A tryptophan, flanked by a phenylalanine and an isoleucine, sits on the strands that form part of this site on a WYL domain-containing protein from Frankiaceae.

Target sequence: MVRALLPPVALTETQAAAVMAALAALQDGPFAADAADALGAVLDALGVTGTAAREELTEKARRIGTDPVRAPRGPVATVVEAALLDGVVITIDYIDATGAVSEGRPVEPRLIGFTGGHWYLFAWCLRRGGPRCFRWDRITRAEATRTPVQERDTIAAFGIPPTGTHPAPARRPA

Starting minibinder, 73 residues: MKRPIYKLSRRQLLALFHLFAPYAERLDRLGGVEVNFFLYREKEDGKVYATILLFINGKEIVNITAENDENDR

The two are predicted to dock like this:
């Protein structure tokens, strides 16, 4: 039986990225194999080539749905996100890379972000008196306060957000 | 050329962040793709933004920013 093909479809690079993101999100079910094939075709069109690179991507596509998503979720995320939007101090319990525990650490949340393969909270730490980067998966508890955050250069200290971000013009000095 | 900034309510901004956060992580797992996805408060105006950056083979493919509307309620 001959497989029916659609006529050629033209996508802008942004449209291709959106399609790719959607295809990468598929985990299993009756369309998973077709999604993997389509993702390969889109990657080909975007110039992702080479036998090793394609084999690795094909294997990763088959496994994407089985790997746990580490994006911020649950009670910690709810508190931190609300505090970021409300502009208030939170306290967090944190386990550092050595296993050392700090409890009730007051921080001013500034950015929740995915970069370098990990999720982080970038904040001003009031205990230390400076900017800190906290691995999201090591924050074990968060609690909002009513204390407003203060104006600080927390994000600038980390070079985030990337250059080229353009906030509303009427509110920013040149 | 300036990139557009989309204005969203608080609810819309958080929904956007939650909708795309797993995609950022999954795209990063593909290899050859670099994703930065941020929800952040800007010092100068106190407003909250969400920014998505996507690179494929070192080429910037996506750079989109949304801001929380000043009158979010």
């Amino acid at each position: 039986m001959v497989r029916a093909l659609l006529p050629p479809v033209a996508l802008t690079e942004t449209q291709a990225a959106a399609v790719m993101a959607a295809l990468a999100a598929l985990q299993d079910g009756p369309f998973a194999a077709d999604a993997a094939d389509a993702l390969g075709a889109v990657l080909d069109a975007l110039g992702v080539t080479g036998t090793a690179a394609r084999e690795e991507l094909t294997e990763k596509a088959r496994r994407i749905g089985t790997d746990p998503v580490r994006a911020p979720r649950g009670p910690v995320a709810t508190v931190v996100e609300a505090a970021l939007l409300d502009g208030v101090v939170i306290t967090i319990d944190y386990i550092d890379a050595t296993g050392a525990v700090s409890e009730g650490r007051p921080v001013e949340p500034r950015l929740i972000g995915f970069t370098g393969g990990h999720w982080y909270l970038f904040a001003w730490c009031l205990r230390r008196g400076g900017p800190r980067c906290f691995r999201w998966d090591r924050i074990t508890r968060a609690e909002a306060t009513r204390t407003p955050v203060q104006e600080r250069d927390t994000i600038a200290a980390f070079g985030i957000p990337p250059t080229g971000t353009h906030p509303a013009p009427a509110r920013r000095p040149a | 050329m300036k990139r557009p900034i989309y204005k969203l309510s608080r609810r819309q901004l958080l929904a956007l962040f939650h909708l795309f956060a797993p995609y950022a992580e999954r795209l990063d797992r593909l290899g050859g793709v670099e994703v930065n996805f941020f929800l952040y408060r800007e010092k100068e105006d106190g407003k909250v933004y969400a920014t998505i950056l996507l690179f494929i083979n070192g080429k910037e493919i996506v750079n989109i920013t949304a801001e929380n509307d000043e009158n979010d309620r």

The binder lays its helix across that tryptophan, W119, and pairs its first strand with the target's backbone at I112 and F114. Every structure and binding outcome here is computed, not measured. Each variant is made from, and compared with, the best design so far, called the reference.

## L53E

What happens when L53E puts an acid on the binder's second strand?

Prediction: The replacement is neutral in silico and is not kept. L53 has no stable target contact, and E53 only grazes target T163. Binder F38 loses touch with target P162 at no evident cost.

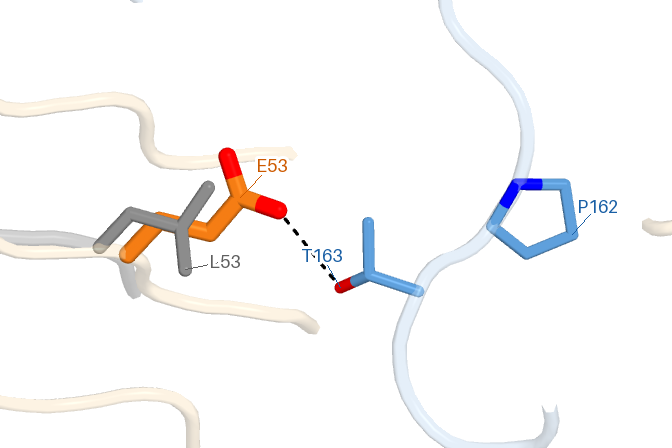
L53E near target P162 and T163, with the old side chain gray, the new one orange and target residues blue. Dashes in these pictures mark polar contacts in a single prediction; the description keeps to bonds found in a majority of the models.

## A21G

How does A21G, which removes a methyl group from the binder's helix, fare?

Prediction: It is predicted to improve binding and becomes the reference. A21 rests against target W119, whereas G21 only brushes W119 and A71, and binder L39 stops packing against target I112. The lighter contacts do not explain the gain, though glycine may give the bulky tryptophan room.

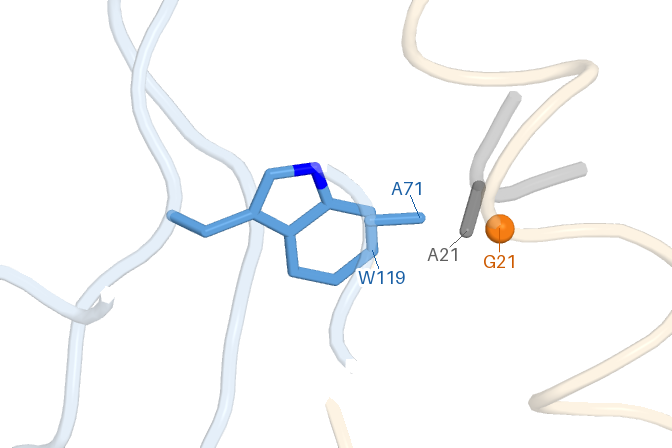
A21G beside target A71 and W119.

## F38M

What does F38M do on the binder's first strand?

Prediction: Predicted binding is greatly reduced, so F38 stays. The ring covers target L111, G113 and T115, while methionine reaches only L111. Contacts gained elsewhere do not compensate, suggesting that this stretch of strand suits a broad, flat side chain.

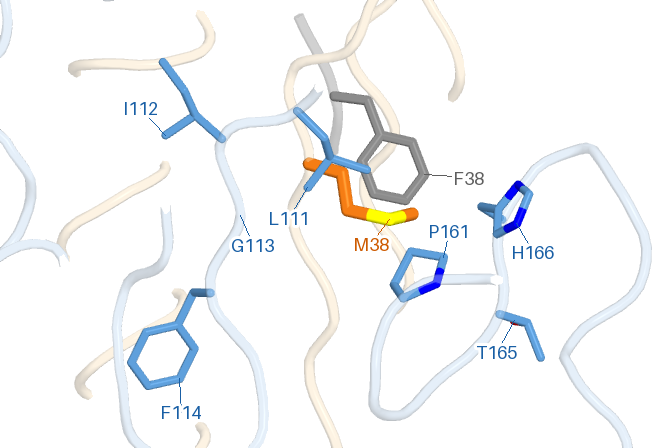
F38M among target L111, I112, G113, F114 and nearby loop residues.

## L30K

What follows when L30K adds a charge just past the binder's helix?

Prediction: The variant is a far poorer predicted binder and is dropped. L30 has no consistent contact in the reference, although it touches target I64 in the starting design. With lysine, the binder cannot be placed reliably, so a preference for a nonpolar residue here is only a tentative explanation.

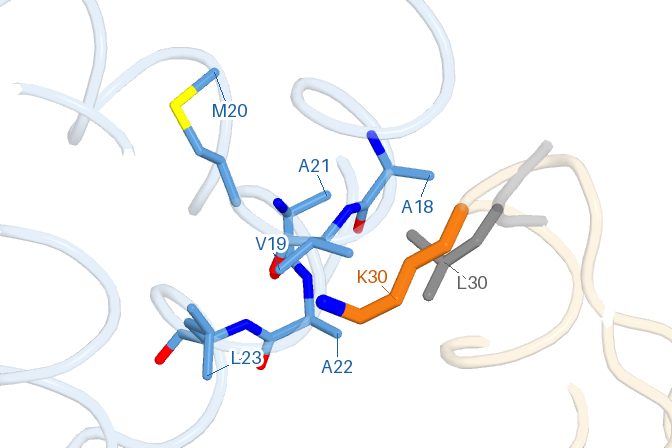
L30K overlaid on the earlier pose, near target A18 through L23.

## G31R

And if G31R places arginine at the next position in that loop?

Prediction: This variant outperforms the reference in silico and takes its place. Neither residue holds a steady target contact, but the pose shifts and binder L27 comes to lie against target I64. The benefit may be indirect, perhaps because losing glycine restricts the loop.

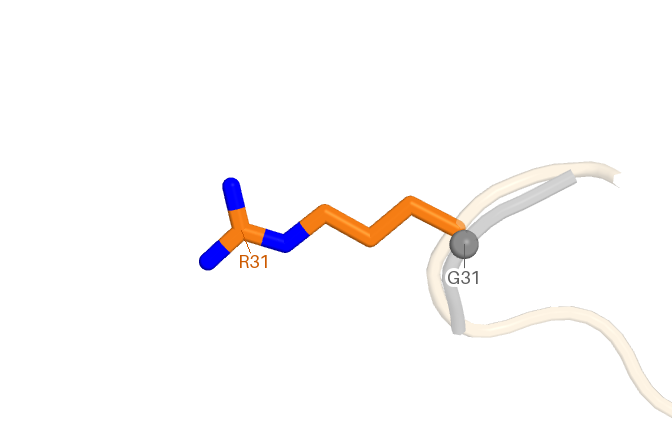
G31R, with the old binder overlaid on the new pose and no target residue in range.

## N63R

How does the binder's third strand respond to N63R?

Prediction: The replacement is predicted to be beneficial and is carried forward. N63 scarcely reaches target A170, while the longer arginine packs against target T163. The pose shifts too: binder F37 meets target W119 and binder R41 meets L85 and G87, as some contacts with target I64 through T66 disappear. Either the added reach or the repositioning could account for the gain.

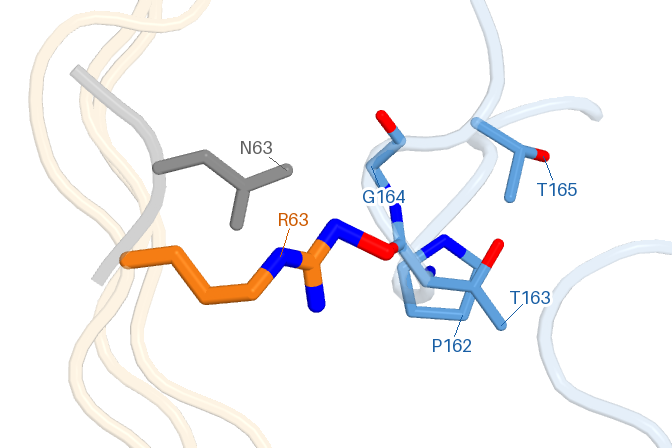
N63R near target P162 through T165, with the old binder overlaid on the new pose.

## E25L

What comes of making a binder helix position nonpolar with E25L?

Prediction: It is predicted to impair binding severely and is discarded. E25 hydrogen-bonds to target W119 and to the backbone of R70 and A71, while packing against V69, R70 and F114. Leucine touches V69, F114 and W119, but its side chain cannot accept hydrogen bonds, which probably explains the loss.

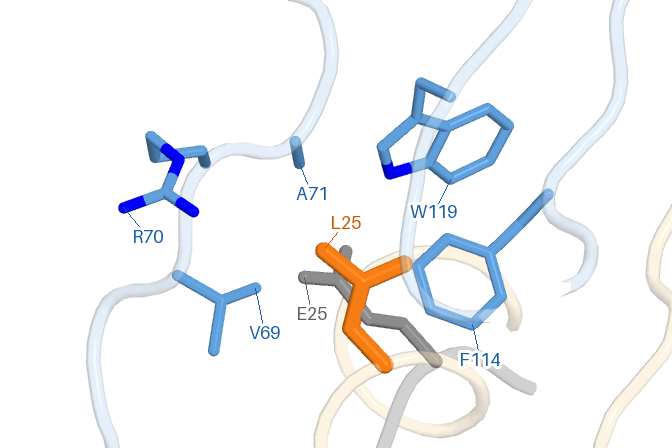
E25L among target V69, R70, A71, F114 and W119.

## E25D

What about E25D, a shorter acid at the same position?

Prediction: The variant underperforms in silico, so E25 remains. Aspartate keeps the contact with target F114 and the hydrogen bond to W119 but loses the V69 to A71 loop. Glutamate's length seems necessary to bridge both, and the retained bond may be why aspartate costs less than leucine.

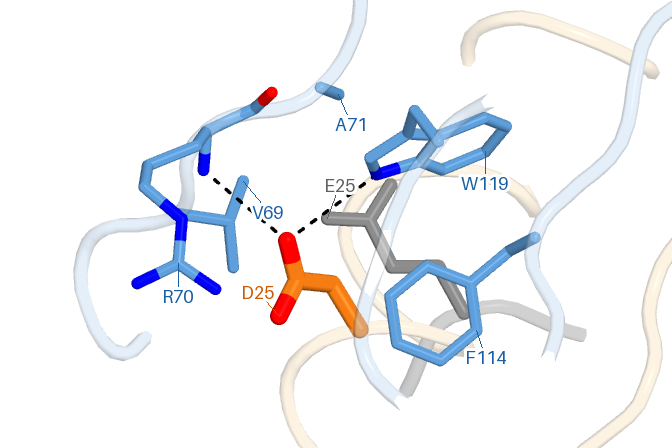
E25D among target V69, R70, A71, F114 and W119.

## R29K

What is the effect of R29K at the end of the binder's helix?

Prediction: Predicted binding is essentially unchanged, and the reference stands. R29 hydrogen-bonds to the backbone of target P68, whereas lysine, also positive, finds no lasting partner. That bond appears dispensable.

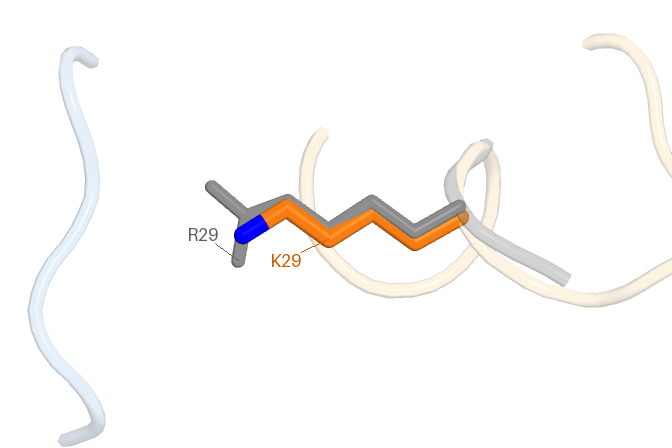
R29K, with the old binder overlaid on the new pose and no target residue in range.

## A50K

How does A50K, a longer side chain on the binder's second strand, perform?

Prediction: It is predicted to be neutral and is not adopted. Alanine just skims target L85, while lysine packs against it, as binder L13 now does. Binder R10 and N68 each give up an interaction with L85, so gains and losses may cancel.

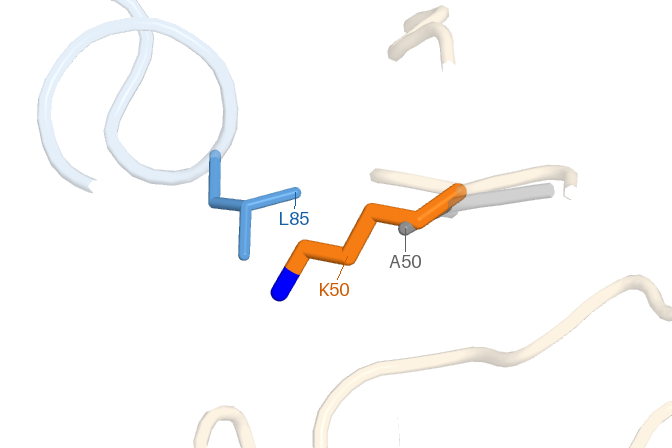
A50K beside target L85.

## R29D

What if R29D reverses the charge at the end of the binder's helix?

Prediction: Predicted binding falls sharply, and R29 is retained. The bond to target P68 goes, the pose shifts, and binder P22, E25 and R26 lose contacts with the same target loop. Since lysine forfeits the P68 bond harmlessly, the likelier cause is the negative charge, perhaps repelled by target D67.

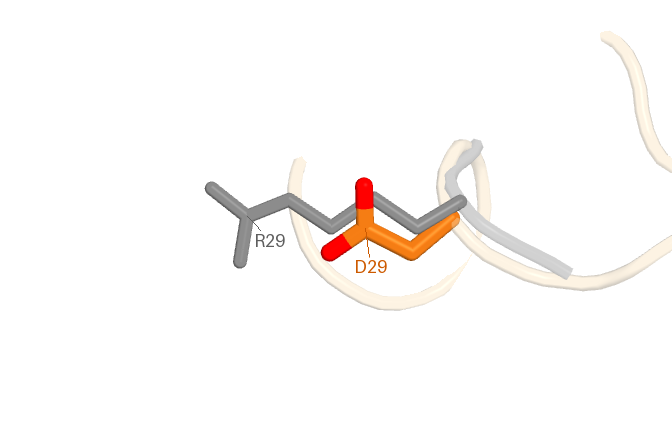
R29D, with the old binder overlaid on the new pose and no target residue in range.

## N68T

What does N68T change in the binder's C-terminal loop?

Prediction: The variant is about as good a predicted binder as the reference, which stays. N68 leans on target L85 and hydrogen-bonds to its backbone. Threonine does neither, suggesting that these contacts add little.

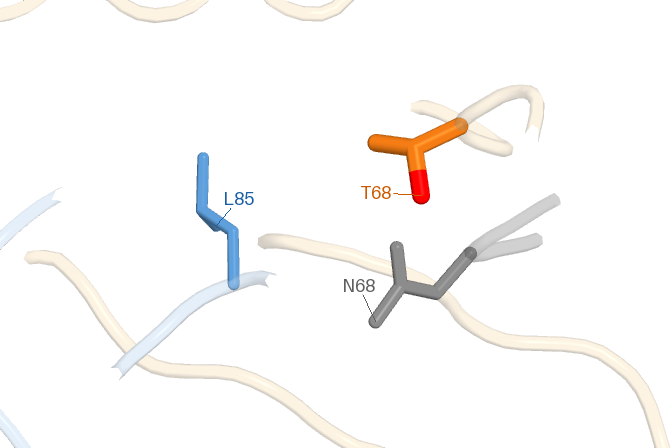
N68T beside target L85.

## D72S

How does D72S, which removes an acid from the binder's tail, turn out?

Prediction: The replacement is neutral in silico and is left behind. Neither residue engages the target steadily, and new contacts from binder R10, Y23 and R26 bring no clear advantage.

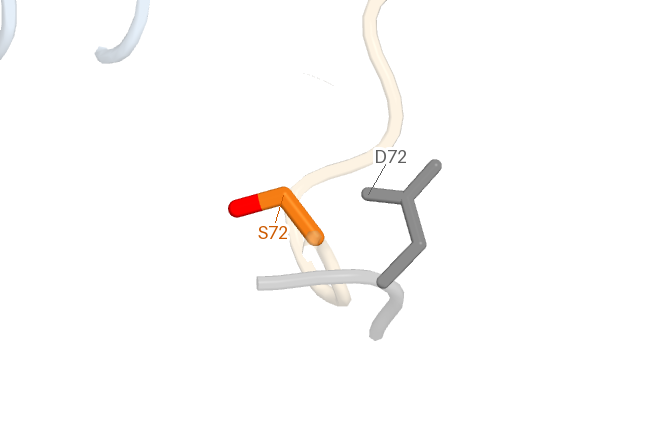
D72S, with no target residue close enough to draw.

## R41W

What results when R41W brings an aromatic ring to the binder's first strand?

Prediction: It is predicted to be deleterious, so R41 stays. Arginine lies along target L84, L85 and G87. Tryptophan keeps L84 but trades the others for R110 and V149. A flexible side chain may follow the end of this target helix better than a rigid ring.

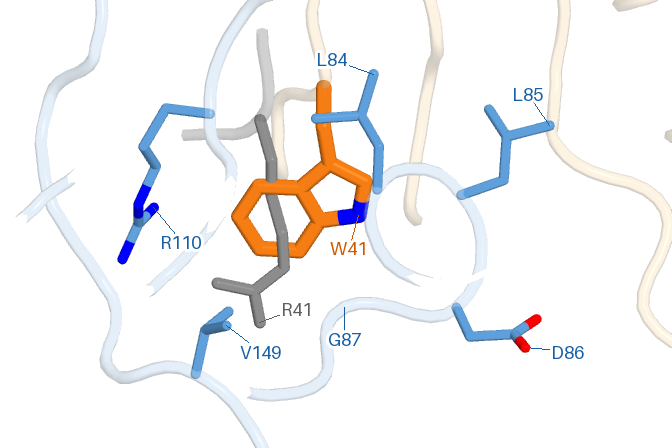
R41W among target L84 through G87, R110 and V149.

## F55K

What happens when F55K exchanges a ring for a charge on the binder's second strand?

Prediction: The variant is a poorer predicted binder and is not kept. F55 rests on target P167, while lysine makes no stable contact. Binder F37 also leaves target W119, and binder R41 changes partners. Aromatic rings pack well against proline, so losing that pairing plausibly contributes.

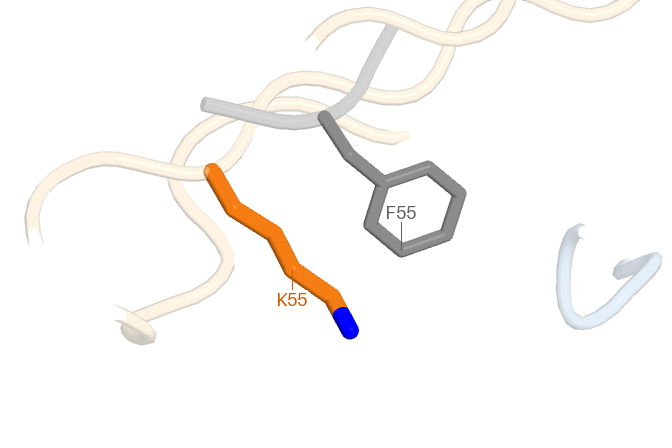
F55K, with the old binder overlaid on the new pose and no target residue in range.

## The resulting design

The best design combines A21G, G31R and N63R. It is a far better predicted binder than the start, with a confidently modelled interface.

Final sequence: MKRPIYKLSRRQLLALFHLFGPYAERLDRLRGVEVNFFLYREKEDGKVYATILLFINGKEIVRITAENDENDR

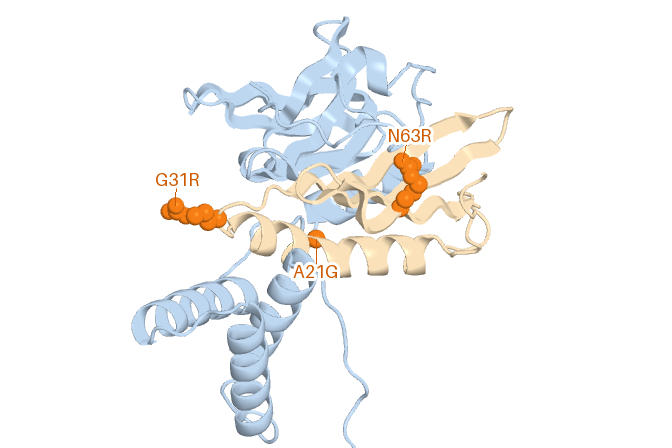
The final complex, with the target pale blue, the binder pale orange and the replaced side chains as orange spheres.

## What does this target want from a binder?

The predictions favor a strand paired with target I112 and F114, carrying an aromatic ring at binder position 38 and arginine rather than tryptophan at 41. On the binder's helix, they favor glycine at 21, glutamate at 25 to link target W119 with the neighboring loop backbone, and a positive residue at 29. Elsewhere on the binder, they prefer leucine at 30, an aromatic ring at 55 against target P167, and arginines at 31 and 63, the former probably acting indirectly.

Binder positions 50, 53, 68 and 72 tolerate the replacements tried. The predictions argue against a shorter or nonpolar side chain at 25, an acid at 29, lysine at 30, and giving up the rings at 38 or 55.